Edits to a minibinder against a Nocardia DUF4254 protein

The target was the DUF4254 domain-containing protein from Nocardia macrotermitis.

Target sequence: MTASQLPSKVLLVQACTGTATPNHPILLACRELTRLHQSRLDCSIANIPVIDSVRRNTVREVDRWVSASGTQTPTAPFLHTETLGTVIDRIAEYSVAAQASLTQDVRELHRHYLWQRMSELAVAYEDLASEIQVGRRRVPELADLRLNPCPPIIRQATT

Starting binder: SEFLEELERISSRLKKLIEEYIAVDEDDPEKRRELKREIFSRLMEFKIDFYDYLYSNGGGGGSDPPDSAEFSFLFRLFLSEFERYVADYERFRR

This is the structural model for those sequences.
Amino acid sequence: MTASQLPSKVLLVQACTGTATPNHPILLACRELTRLHQSRLDCSIANIPVIDSVRRNTVREVDRWVSASGTQTPTAPFLHTETLGTVIDRIAEYSVAAQASLTQDVRELHRHYLWQRMSELAVAYEDLASEIQVGRRRVPELADLRLNPCPPIIRQATT
Amino acid sequence: SEFLEELERISSRLKKLIEEYIAVDEDDPEKRRELKREIFSRLMEFKIDFYDYLYSNGGGGGSDPPDSAEFSFLFRLFLSEFERYVADYERFRR
């Protein structure tokens, strides 16, 4: 897999579980986000803000890589509403929850929901990645949505 | 069908990994953690493949899977195999 190619959903899952983590920025971030979400389940409530700060930094690094890597086509006609870092953070979250549901006393319907949701997100990611790679869809850059405020309204003189 | 053969192959791999996990020496916690990660990865791959088969190959998108009863049975079977081996291991250790 080349550095500019987006990983498959299978590689994403392998990174999330820690069974294989090829040297690709998306996969390395998935592994880190999974570690952070696991720590979030195990930690005291006082440590959650610290974990979430590191998680936000990891998401930001993914989105910086997307902006710098030439992975997407800037003129793609369709815009996905979330940054790529946000998409993989959510997959990591649900992968951790699905794994925890096997070893914790949770209701069967809740376990089914977590595993169903994780699967939906993984397939949706791969569909999104395919559209990005063929140039039909783009994701927002981090600066456009969360870290850069809406520009001030600039009035033009009426004539 | 080709999909059912793949499910059976994945189930065989899972059973082998679970047996390996149970057989790991209590003095090798790193190997135990490694095998647990491998088991979870294979379960996730199985679940994703099953979901993808039901929704993507159906060409629709949309709603609940057409045969959710079969999926629920297969998924409970795989989870039950995992839970059974772990429970047997803990009982045996006592």

All structures and effects on binding described here are computed predictions, not measurements.

Round 1 made R37E, L43D and S56A, and the calculation strongly disfavored them. Binder Arg37 had rested against target Gly18, and Leu43, also on the second helix, against target Trp115; Ser56 had no steady partner. The variant could not be placed reliably, perhaps because a carboxylate suits an aromatic surface poorly.

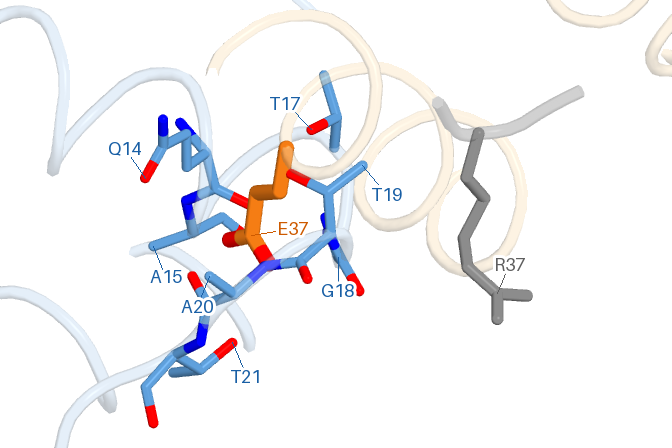
R37E near target Gly18 and Thr19, overlaid on the earlier pose, with the old side chain gray, the new one orange and target residues blue. Dashes in these pictures mark polar contacts in a single prediction; some don't hold up in repeat predictions, and the text doesn't count them.

Round 2, with S41N, I48V and the loop edit G59R, gave a poorer predicted binder. Binder Ser41 had hydrogen-bonded to target Thr17 and Thr19, while Ile48 lay among target Lys9, Val13, Met118, Ser119 and Ala122. The smaller valine may have underfilled that site, though the new binding position was uncertain.

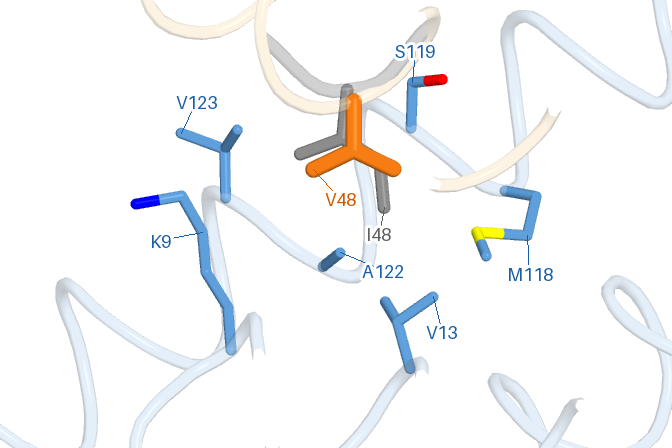
I48V among target Val13, Met118 and Ala122.

In round 3, R42K, L43I and E45D made the modelled interaction much weaker. Although conservative, they reshaped the binder side chain touching target Trp115 and shortened the one hydrogen-bonded to target Gln14. No dependable complex emerged to show which mattered.

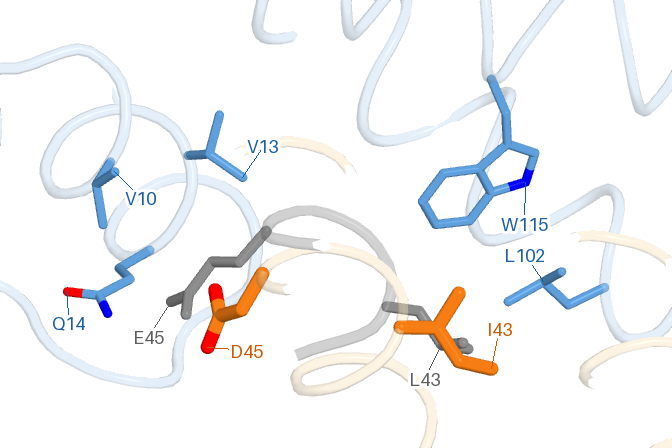
E45D and L43I with target Gln14 and Trp115.

Round 4 combined K47I, I48Q and R76K, leaving the design far less likely to bind, by the model. Isoleucine could not repeat binder Lys47's hydrogen bond to target Gln116, glutamine brought an amide into Ile48's largely nonpolar site, and Arg76 had formed a salt bridge with target Glu108. The new contacts were unresolved.

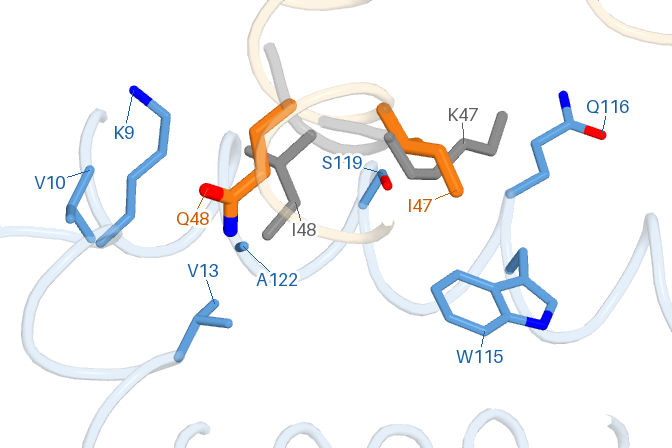
I48Q and K47I near target Val13, Trp115 and Gln116.

S41D, D52K and L79V, in round 5, were heavily disfavored by the calculation. Binder Asp52 had paired with target Lys9, so reversing its charge probably introduced repulsion, while valine shortened the side chain touching target Leu102. Again the placement was unreliable, and the starting design remained the running best.

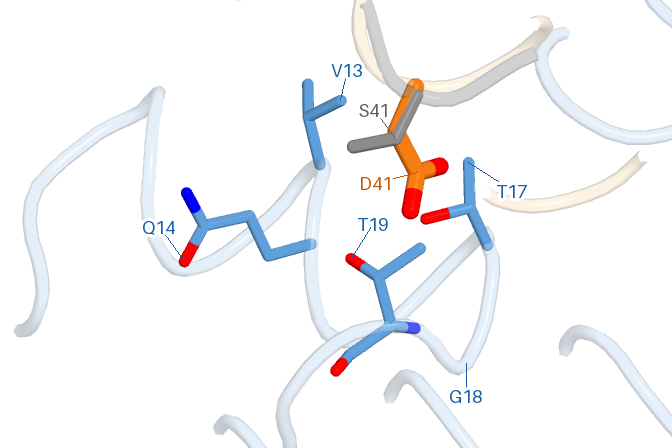
S41D beside target Thr17 and Thr19, overlaid on the earlier pose.

Round 6 changed the third helix with S80K, E83L, R84K and E90F, and the modelled interaction got stronger. Previously these positions had at most grazed the target. Now binder Lys80 and Lys84 lay against target Glu108, and Leu83 against target Trp115, plausibly matching charge to charge and hydrocarbon to ring; Phe90 made only glancing contact. Binder Val86 and Ala87 took over target Leu102 from Leu79, and Phe75 left target Trp115, suggesting the helix had shifted. All four edits entered the running best.

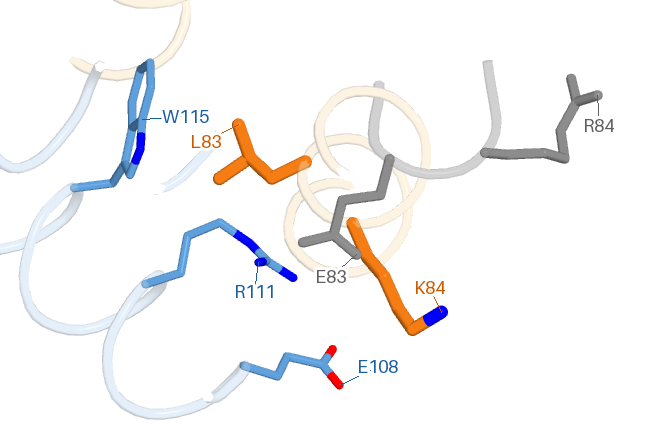
E83L and R84K with target Glu108, Arg111 and Trp115, the old binder overlaid on the new pose.

Round 7 tried K36N, R37E and I48N and produced a much poorer predicted binder, with no trustworthy placement. Binder Lys36 had only brushed target Thr103. Polar asparagine probably suited the site around target Met118 and Ala122 badly, although R37E had also appeared in round 1 and may have contributed.

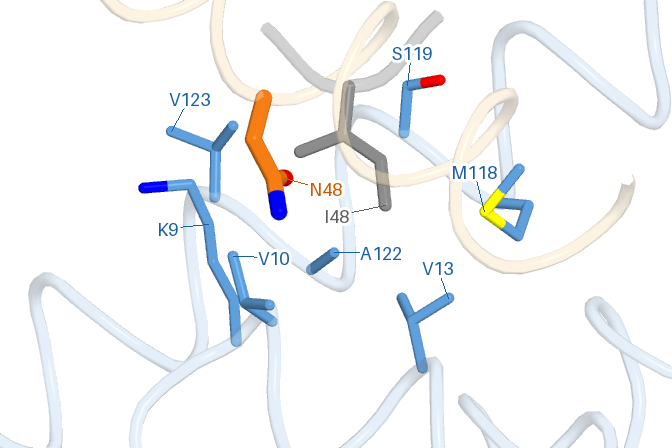
I48N among target Met118, Ser119 and Ala122, overlaid on the earlier pose.

With S41D, M44F and L83F in round 8, the modelled interaction was essentially unchanged. Binder Phe44 kept methionine's contacts with target Val13, Ser95, Gln99, Trp115 and Met118, adding Thr17 and Ala98, and Phe83 stayed on target Trp115. Asp41 lost serine's hydrogen bonds, which may have offset the wider contact. The edits were not kept.

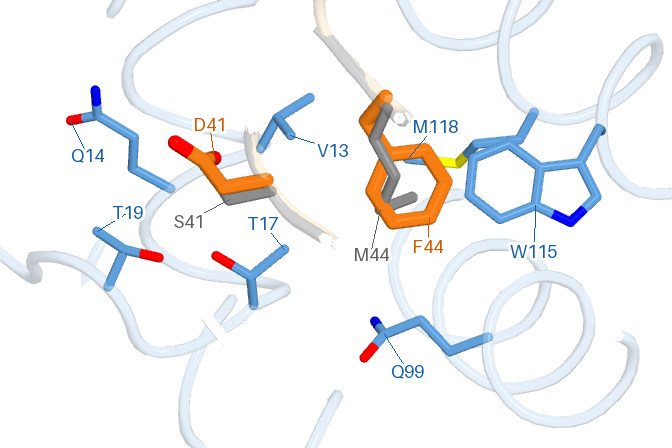
M44F and S41D near target Val13, Thr17, Thr19 and Trp115.

The calculation was likewise indifferent to round 9's R37N, S41T, K84W and R91K, which were dropped. Binder Thr41 preserved the hydrogen bonds to target Thr17 and Thr19, and Lys91 preserved arginine's salt bridge to target Asp105. Asn37 and Trp84 made only marginal contact, suggesting that the former contacts with target Gly18 and Glu108 were dispensable here.

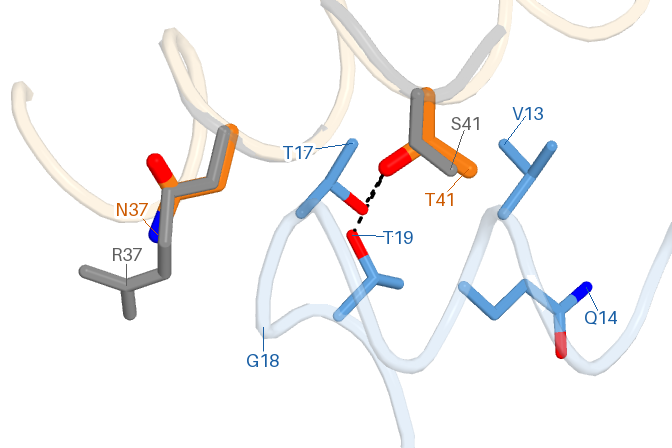
S41T and R37N beside target Thr17, Gly18 and Thr19.

Round 10 introduced R37T, L43V and K80D, and the design became less likely to bind, by the model. Binder Thr37 touched target Gly18 and Thr19, and the smaller Val43 still reached target Trp115. Asp80 hydrogen-bonded to target His112 but gave up lysine's contact with target Glu108, a neighbor that plausibly prefers positive charge.

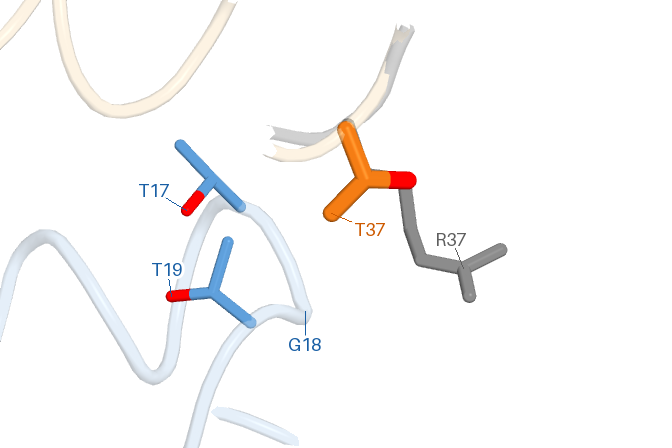
R37T next to target Gly18 and Thr19.

Round 11 brought F40I, E45K and K47Y to the second helix and yielded a much better predicted binder. Binder Ile40 retained the contacts with target Gln99 and Leu102. Tyr47 lay against target His112 and Trp115 and hydrogen-bonded to His112, replacing lysine's bond to Gln116. Lys45 lost glutamate's bond to target Gln14, and Ser41 lost its threonine bonds. Tyrosine's ring and hydroxyl offered a plausible explanation, though no edit was isolated. This became the running best.

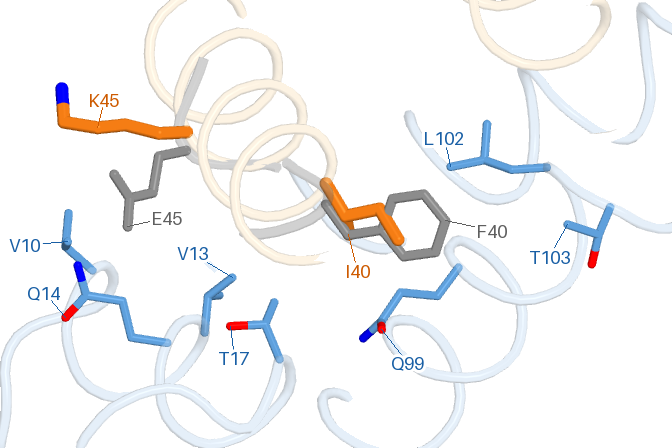
F40I and E45K with target Gln14, Gln99 and Leu102.

In round 12, D52Q, L79S and L83M weakened the modelled interaction sharply. Neutral binder Gln52 lost the salt bridge to target Lys9, and Met83 kept target Trp115 but not Arg111. Position 79 had already been peripheral. Binder Lys80 also lost a salt bridge to target Glu108, so the missing charge pairs may explain the decline.

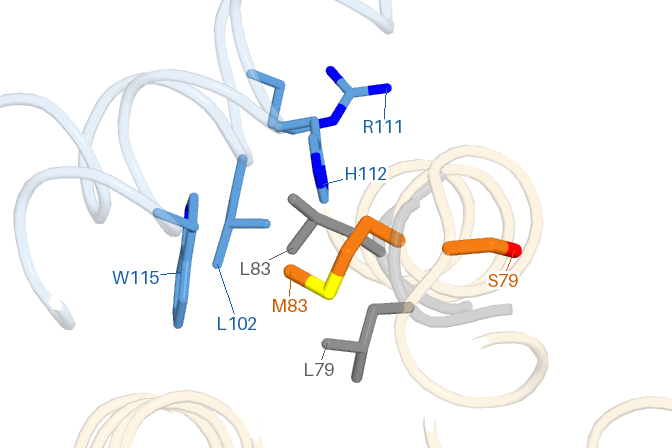
L83M and L79S near target Arg111, His112 and Trp115.

The calculation disfavored I48M, K80H and L83I in round 13. Binder Met48 exchanged target Met118 for Val10, and Ile83 added contacts with target Leu102 and His112. His80, shorter than lysine and mostly uncharged, lost the salt bridge to target Glu108, which may have outweighed those additions.

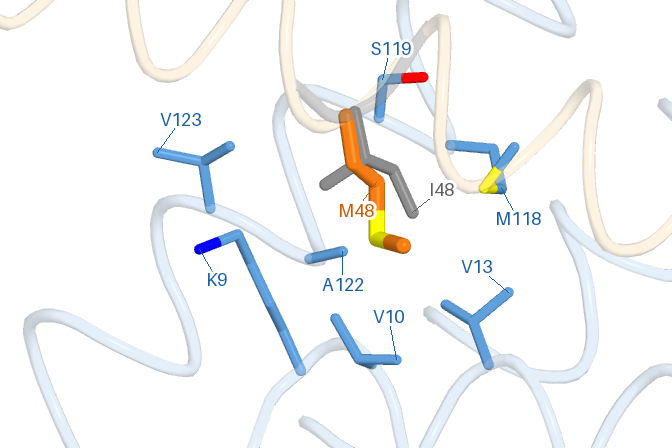
I48M among target Val10, Val13, Met118 and Ala122.

Round 14, comprising S41N, Y55D and R94Q, made the design more likely to bind, by the model. Binder Asn41 restored the hydrogen bonds to target Thr17 and Thr19, its amide perhaps spanning a gap that serine no longer could. Its appearance in round 2 suggested that any benefit depended on context. Asp55 traded tyrosine's bond to target Glu120 for contact with Val123, despite the like charge of nearby Asp127, and binder Gln94 settled against target Thr103. The running best took all three edits.

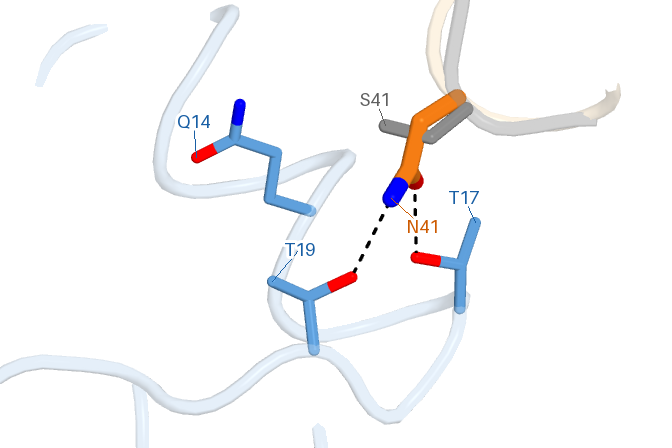
S41N beside target Gln14, Thr17 and Thr19.

A far poorer predicted binder followed from L43Y, K80L and F90Y in round 15. Binder Tyr43 and Tyr90 kept their predecessors' contacts with target Trp115 and Leu102, respectively. Leu80 could not form the salt bridge to target Glu108, the clearest loss, though the added bulk at position 43 may also have mattered.

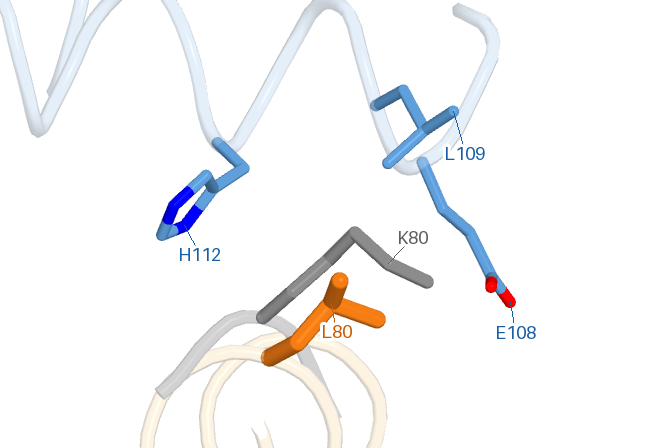
K80L near target Glu108, Leu109 and His112.

Round 16 made Y47D, R76K and L79F, and the modelled interaction got substantially weaker. Binder Asp47 hydrogen-bonded to target Ser119 but abandoned His112, Trp115 and Gln116. Phe79 reached target Trp115, apparently without compensating for the missing tyrosine, while position 76 stayed marginal. Binder Lys80's salt bridge also disappeared.

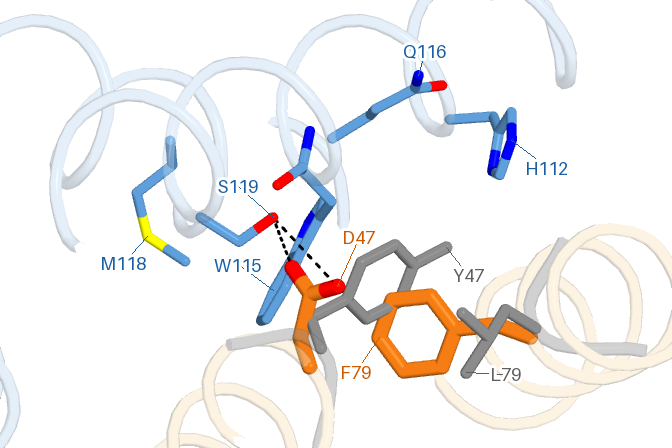
Y47D and L79F with target His112, Trp115 and Ser119.

In round 17, Y47M, D52E, K84H and R91S were strongly disfavored by the calculation. Binder Met47 kept only target Trp115. Glu52 still paired with target Lys9 but approached the like-charged Glu126. His84 reduced a salt bridge with target Glu108 to a hydrogen bond, and Ser91 lost the bridge to target Asp105. Several losses probably added together.

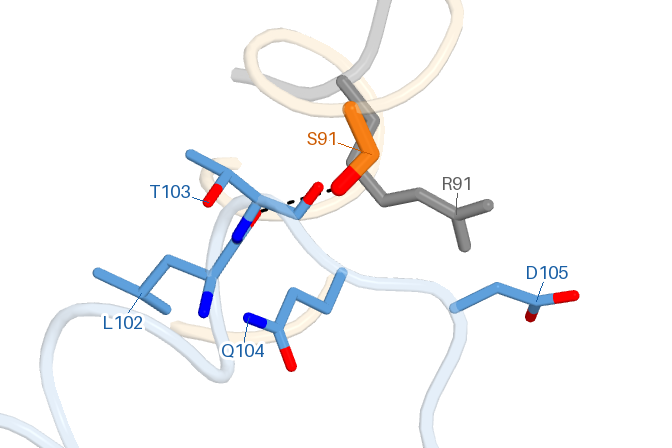
R91S near target Thr103, Gln104 and Asp105.

The overall best was the round 14 design, which carried the edits of rounds 6, 11 and 14. It was a far better predicted binder than the start, with a confidently modelled interface.

Final binder: SEFLEELERISSRLKKLIEEYIAVDEDDPEKRRELKREIINRLMKFYIDFYDYLDSNGGGGGSDPPDSAEFSFLFRLFLKEFLKYVADYFRFRQ

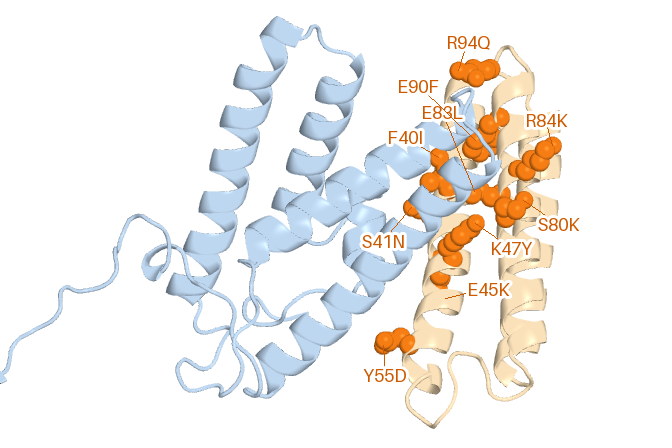
The final complex, with the target pale blue, the binder pale orange and side chains that differ from the start as orange spheres.

Because edits always came in groups, preferences at single positions remained inferences. The predictions favored a nonpolar center, with binder Leu43, Met44 and Leu83 around target Trp115, Ile40 against target Leu102, and Ile48 beside target Val13 and Ala122. Phenylalanine appeared tolerable at 44 and 83. They also favored tyrosine at 47, with its ring against target Trp115 and a hydrogen bond to His112, and a small polar side chain at 41 able to bond to target Thr17 and Thr19.

Around this center, the predictions favored complementary charges: binder Asp52 for target Lys9, Lys80 and less strictly Lys84 for target Glu108, and arginine or lysine at 91 for target Asp105. They argued against removing the charge at 52, 80 or 91, introducing glutamate at 37, or replacing Tyr47. Every variant that altered Leu43 or Ile48, even conservatively, was a poorer predicted binder.